# Sequence changes in a nanobody designed against a DUF4286 protein

The target was a DUF4286 domain-containing protein from *Sphingobacterium*.

Target sequence: MYLYNISIITEDSVHAEIMDWVKTEILSQNEYPAKFLALLNSPHEGQTHCIQLVVEKEQDIETFNAKYLVPFQEFISTSHHGKAFIFDSIMKYL

Starting nanobody, numbered sequentially along the chain: QVQLQESGGGLVQAGGSLRLSCAASERIIGSNSVGWFRQAPGREREFLAQIIAAGGGAYYAESVKDRTTISRDNAKNTVYLEMNNLNADDTGIYFCAAGVVEYDGDLTPTAYWGQGTQVTVSS

Predicted structure:
Amino acid sequence: MYLYNISIITEDSVHAEIMDWVKTEILSQNEYPAKFLALLNSPHEGQTHCIQLVVEKEQDIETFNAKYLVPFQEFISTSHHGKAFIFDSIMKYL
Amino acid sequence: QVQLQESGGGLVQAGGSLRLSCAASERIIGSNSVGWFRQAPGREREFLAQIIAAGGGAYYAESVKDRTTISRDNAKNTVYLEMNNLNADDTGIYFCAAGVVEYDGDLTPTAYWGQGTQVTVSS
């Protein structure tokens, strides 16, 4: 069983637009068990939000990414929002 | 604490190619995303490419996707950026960055940035 974390770091000027996109295009449609979190007291500039998935197989992460993360990265890149960054991390439950 | 070190910068002629390396001090490349960015003087930092942890998918900025390749070598704990057909607009400082979630009591997403390597394209 795996925890997949997607960190979304946004400057204030683009934050509302990106959060609306995440809610509409990812969270409303995603069927994997997921949490959407805001990081309190972030150690770096900008606002950080996380999508955290709990899945049984690494293949479920690849399925999620092909459907949701690929379009999300394209959205950020094509709207010239050099003011938002996405990072991901995979963790395994012991 | 993760440290990232870029290398492979320098002077390149227009029409040439570059190959940059981002070596990590800890074994994080296989389980965390790593991206490449650049910054020209007086401009904001620009996303170029990212390799994600899950499945190793690569994502590219539209402006460079036809001439850029990102790859990783987990055994060497290193991520590479290759870019062809360089022009003067490619001059700048190139940075790698990795996103890590730290486990110390709280899940804290942290971005680690390298120091940067200068690429200069002469005409």

Nothing was measured in the laboratory; all structures and outcomes were computational predictions.

## Trial 1: A54R and T108I

The binder with A54R and T108I was predicted to match the starting design, which served as the reference. In CDR2, R54 exchanged alanine's packing against target Y4 and I61 for a salt bridge to target E58 and contact with I90, possibly an even trade. Binder position 108 made no consistent contact as either residue. Neither change was kept.

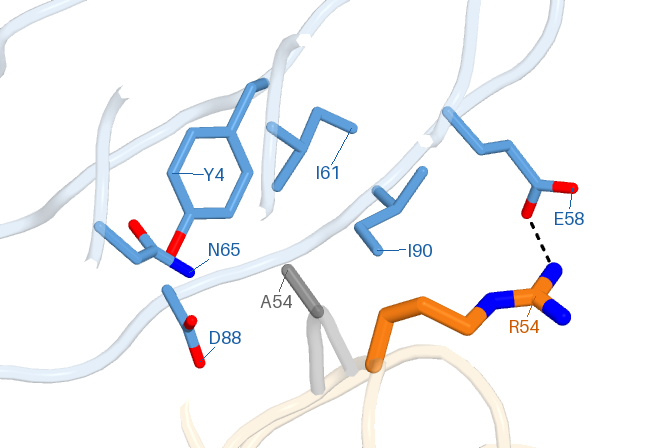
A54R is shown with target Y4, E58, I61 and I90 (old side chain gray, new side chain orange, target residues blue). The close-ups each come from a single predicted structure, whose polar contacts are dashed; the text counts only contacts that most of the models share.

## Trial 2: S31D and L107G

Predicted binding by the S31D and L107G variant resembled that of the reference. CDR1 position 31 retained its backbone hydrogen bond to target I90, an interaction that needs no particular side chain. Binder L107 had only grazed target L3 and Q52, so there was probably little to lose there. The reference was unchanged.

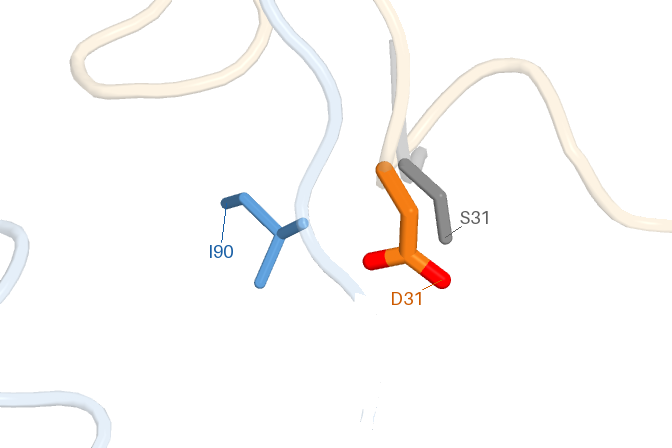
S31D is shown beside target I90.

## Trial 3: A111F

Modelled binding to the target improved with A111F. In CDR3, alanine had reached only target F87, whereas phenylalanine also lay against target S7, I9, H44 and T48. The larger ring probably buried more of the sheet surface around the nonpolar I9 and F87. This variant became the reference.

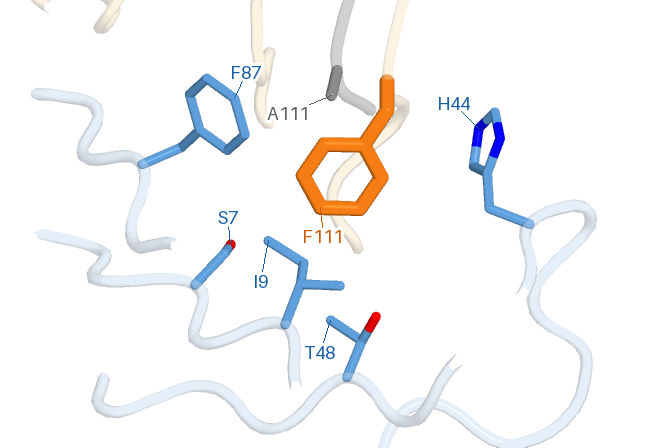
A111F is shown with target S7, I9, H44, T48 and F87.

## Trial 4: I52M and G99F

Introducing I52M and G99F gave a stronger predicted binder. In CDR3, F99 preserved glycine's backbone hydrogen bond to target S89 and added packing against target S7, I9 and F87, taking over the S7 contact from binder F111. In CDR2, M52 touched target D88 as isoleucine had, and binder G55 gained a backbone hydrogen bond to target E62. Fuller coverage of the sheet may have helped, but this trial did not separate the two changes. Both entered the reference.

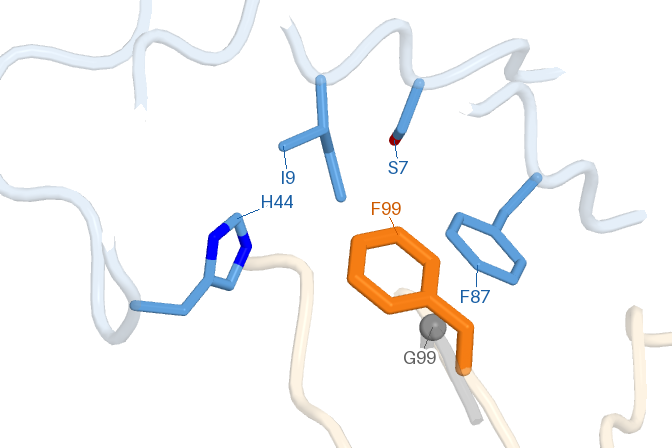
G99F is shown with target S7, I9, H44 and F87.

## Trial 5: S33K

With S33K, computed binding stayed about level. This CDR1 serine had hydrogen-bonded to both the side chain and backbone of target D88. Lysine retained only the bond between the two backbones, along with packing against target F87, and the binder shifted. It also bonded to the backbone of target I86, replacing binder Q50 there and perhaps offsetting the losses. S33 was retained.

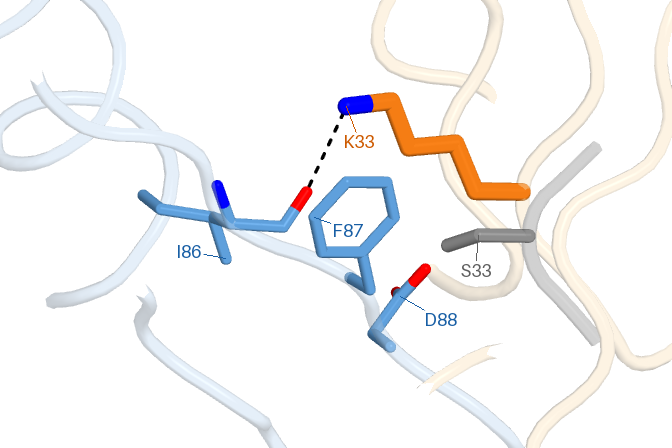
S33K is shown with target I86, F87 and D88.

## Trial 6: F99R

The binder with F99R was predicted to underperform the reference. Arginine preserved the packing against target S7, I9 and F87 and the backbone bond to S89, although binder F111 lost contact with target H44. With the same partners at position 99, a plausible cost was placing a charge against a largely nonpolar patch. The change was discarded.

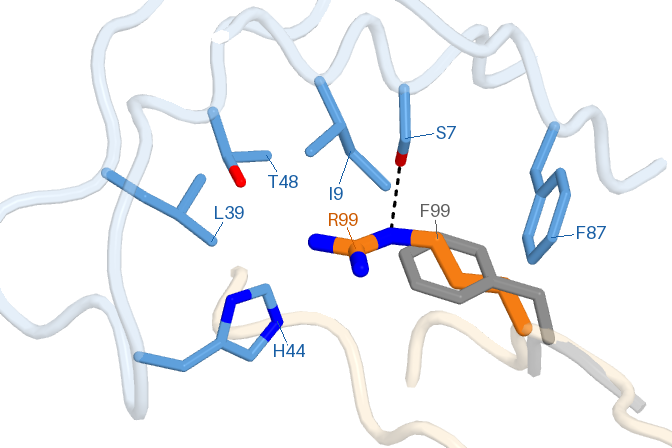
F99R is shown with target S7, I9, H44 and F87.

## Trial 7: M52G and F99P

Predicted binding by the M52G and F99P variant trailed far behind that of the reference. Proline, which lacks an amide hydrogen, lost the backbone bond to target S89 and the packing against S7 and I9, keeping only F87. Binder G52 scarcely reached target D88. Either change could have contributed, and neither was kept.

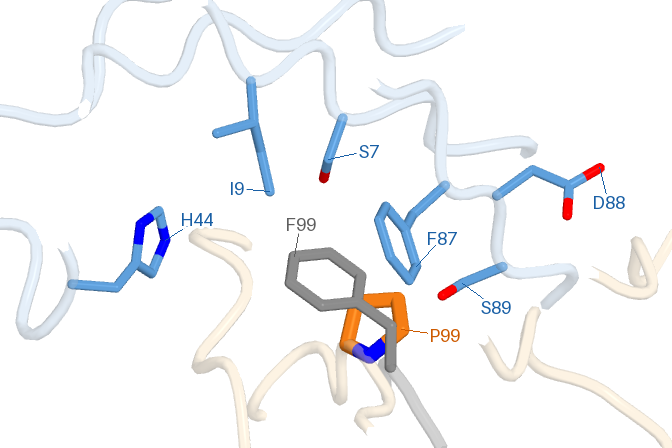
F99P is shown with target S7, I9, F87 and S89.

## Trial 8: S33L

Modelled binding was severely impaired by S33L. Like lysine, leucine kept the backbone pairing with target D88 and contact with F87, but lost serine's other hydrogen bonds as the binder shifted. Unlike lysine, it could not replace the lost bond from binder Q50 to target I86. The comparison suggested that position 33 needed a side chain capable of hydrogen bonding, and serine stayed.

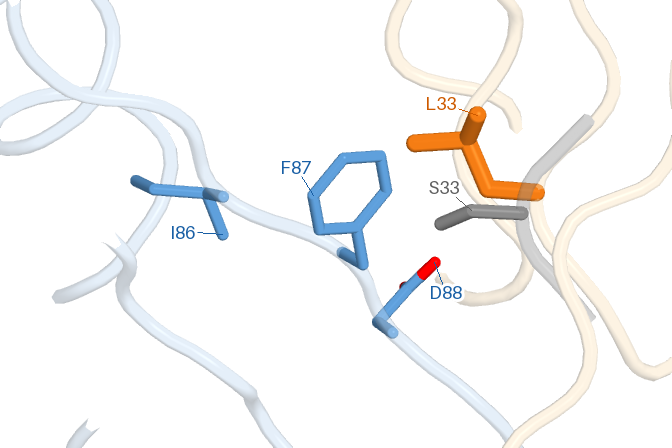
S33L is shown with target I86, F87 and D88.

## Trial 9: A53R and F99W

Introducing A53R and F99W gave a weaker predicted binder. In CDR2, R53 kept alanine's backbone bond to target D88 and contact with I90, and added packing against D88. Binder W99 still met target I9, F87 and S89 but no longer S7. The bulkier ring may have fitted less well, though a cost from arginine could not be excluded. Both changes were dropped.

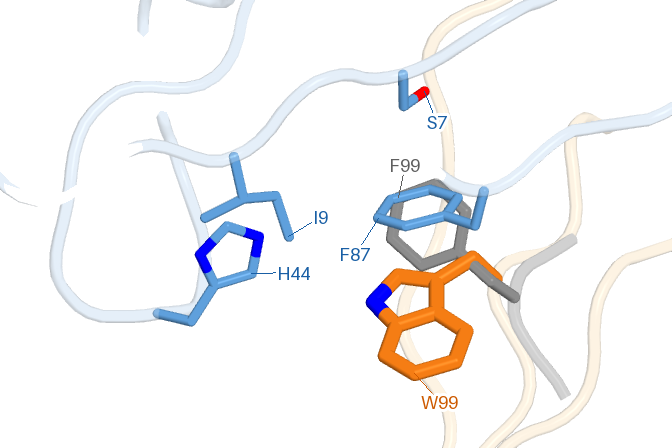
F99W is shown with target S7, I9, H44 and F87.

## Trial 10: M52G and P109M

With M52G and P109M, computed binding fell. In CDR3, M109 added target C50 to proline's contact with L39. However, binder G52 gave up most of its contact with target D88, and nearby A54 lost its interactions with target Y4, N65 and D88. Removing the side chain at position 52 may have loosened CDR2, but that effect was not isolated. The reference stood.

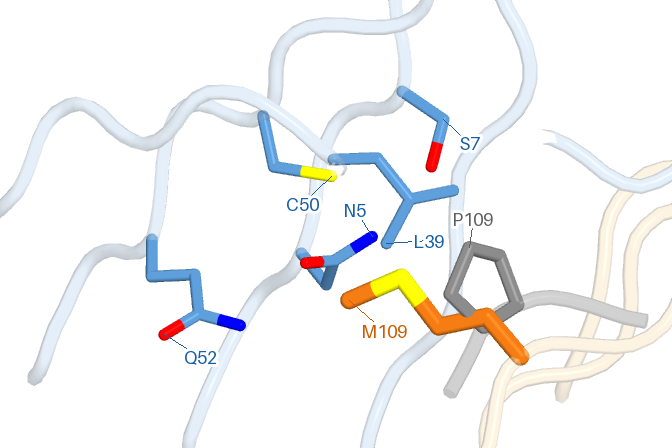
P109M is shown with target L39, C50 and Q52.

## Trial 11: S31R and F99Q

The binder with S31R and F99Q was predicted to outbind the reference. Binder R31 kept the backbone bond to target I90 and added a salt bridge to E58 on a target helix. Binder Q99 gave up target I9 but still lay against F87, and hydrogen-bonded to S7, S89 and the F87 backbone. A neutral amide appeared well suited to these polar groups, although the gain could have come from either change. Both were carried into the reference.

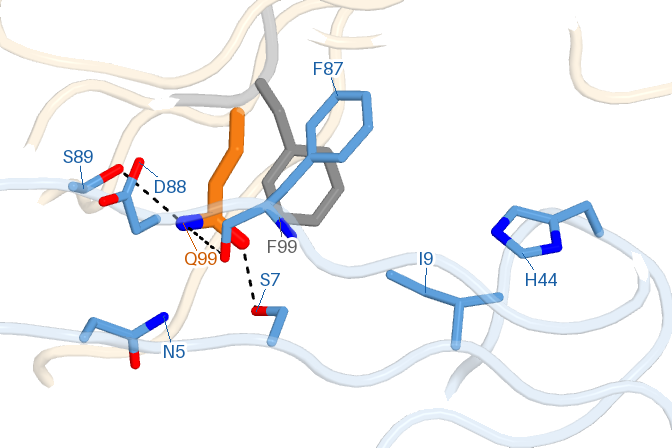
F99Q is shown with target S7, I9, F87 and S89.

## Trial 12: A54I and G55P

Predicted binding by the A54I and G55P variant trailed that of the reference. Binder I54 lost target Y4 while gaining I61 and E62 on the target helix. Binder P55 lost glycine's backbone hydrogen bond to target E62 and made no lasting contact. That loss, or proline's restriction of the loop, may have outweighed the added packing. Neither change was retained.

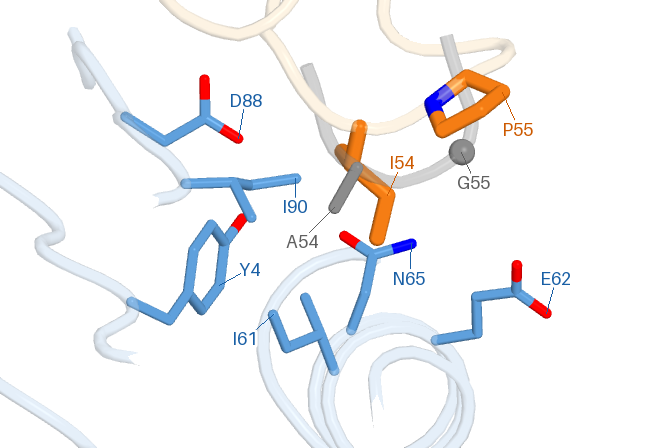
A54I and G55P are shown with target Y4, I61, E62 and N65.

## Trial 13: N32D and G35L

Modelled binding was greatly impaired by the CDR1 changes N32D and G35L. Aspartate kept asparagine's hydrogen bond to target S89 but brought a charge into the interface. Leucine pressed against target F85 and F87, where glycine had only brushed F87, while binder framework residues F37 and F47 lost contact with F87 and F85, respectively. Crowding, the new charge or both may have been responsible. The pair was discarded.

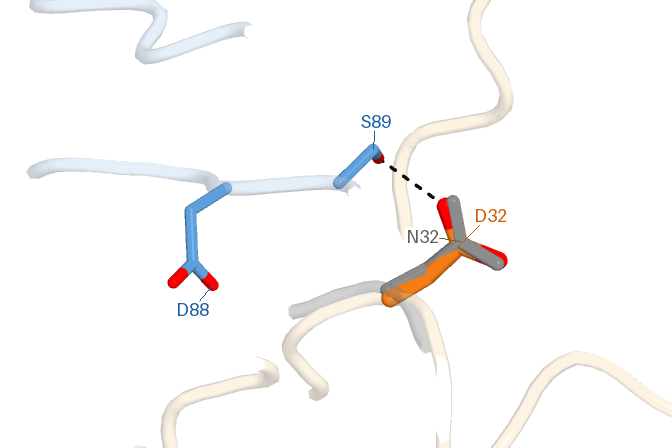
N32D is shown with target D88 and S89.

## Trial 14: M52I

Restoring the starting residue through M52I gave a weaker predicted binder. Methionine had rested against target I86 and D88, whereas isoleucine made only glancing contacts with these and with Y4, N65 and Q73. The flexible, unbranched chain probably fitted the strand more closely. New hydrogen bonds from binder Q50 to target Q73 and I86 apparently did not compensate, and M52 was retained.

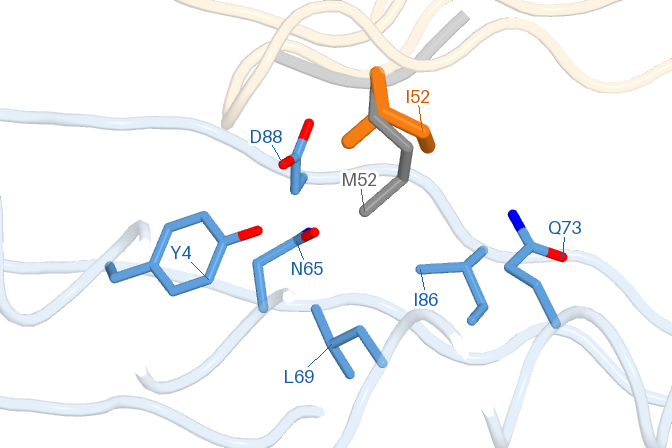
M52I is shown with target Y4, N65, Q73, I86 and D88.

## Trial 15: Q99L and P109M

With Q99L and P109M, computed binding declined. Leucine kept contact with target F87 but lost all of glutamine's hydrogen bonds, plausibly leaving polar groups on the sheet without partners. Binder M109 touched target L39 but lost C50, and the salt bridge from binder R31 to target E58 also disappeared. The decline could not be assigned to one change, and neither was kept.

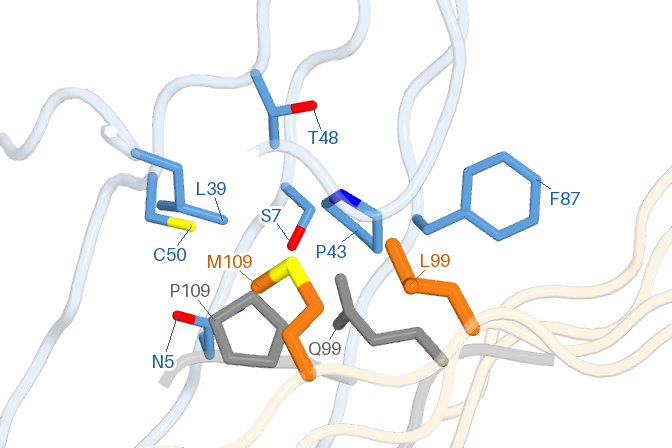
Q99L and P109M are shown with target S7, L39, C50 and F87.

## Trial 16: A54V and Q99R

The binder with A54V and Q99R was predicted to underperform the reference by a wide margin. Binder V54 added packing against target I61, E62 and I90, but its neighbors suffered: A53 lost target I90, and G55 lost its bond to target E62. Binder R99 bonded to target S7, H44 and S89 but not to the F87 backbone. The contacts alone did not explain so large a drop; a partly buried charge may have contributed, as suggested by trial 6. Both changes were rejected.

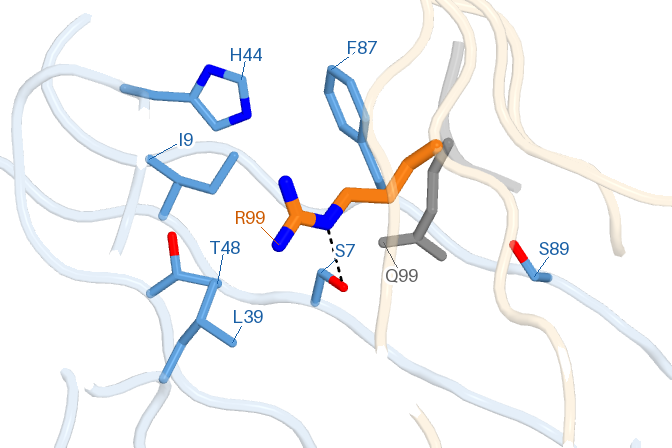
Q99R is shown with target S7, H44, F87 and S89.

## Final design and target preferences

The best design was the reference established in trial 11, carrying S31R, I52M, G99Q and A111F relative to the start. It was predicted to bind far better than the starting nanobody.

Final sequence: QVQLQESGGGLVQAGGSLRLSCAASERIIGRNSVGWFRQAPGREREFLAQIMAAGGGAYYAESVKDRTTISRDNAKNTVYLEMNNLNADDTGIYFCAAQVVEYDGDLTPTFYWGQGTQVTVSS

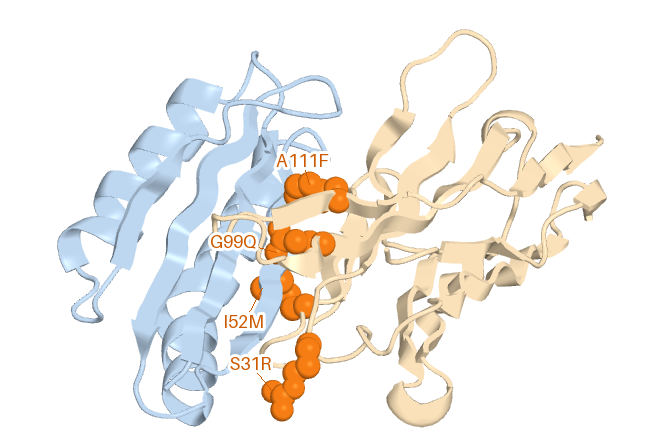
The final complex is shown with the target in pale blue, the binder in pale orange and side chains differing from the start as orange spheres.

The predictions favored a binder anchored along the target strand from F85 to M91, with backbone hydrogen bonds from binder positions 31, 33, 53 and 54. Position 33 called for a hydrogen-bonding side chain, serine or lysine rather than leucine. Single changes supported an aromatic ring at binder position 111, over target I9 and F87, and methionine rather than isoleucine at 52, against target I86 and D88.

At binder position 99, the favored designs carried a neutral side chain, either phenylalanine for packing or glutamine for bonding to target S7 and S89. The best paired glutamine with R31, which reached target E58. The predictions disfavored arginine at 99. Designs with proline at 55 or 99, glycine at 52, tryptophan or leucine at 99, or D32 with L35 also fared worse, though only paired changes supplied that evidence. No design with a larger residue at 54 or methionine at 109 improved predicted binding.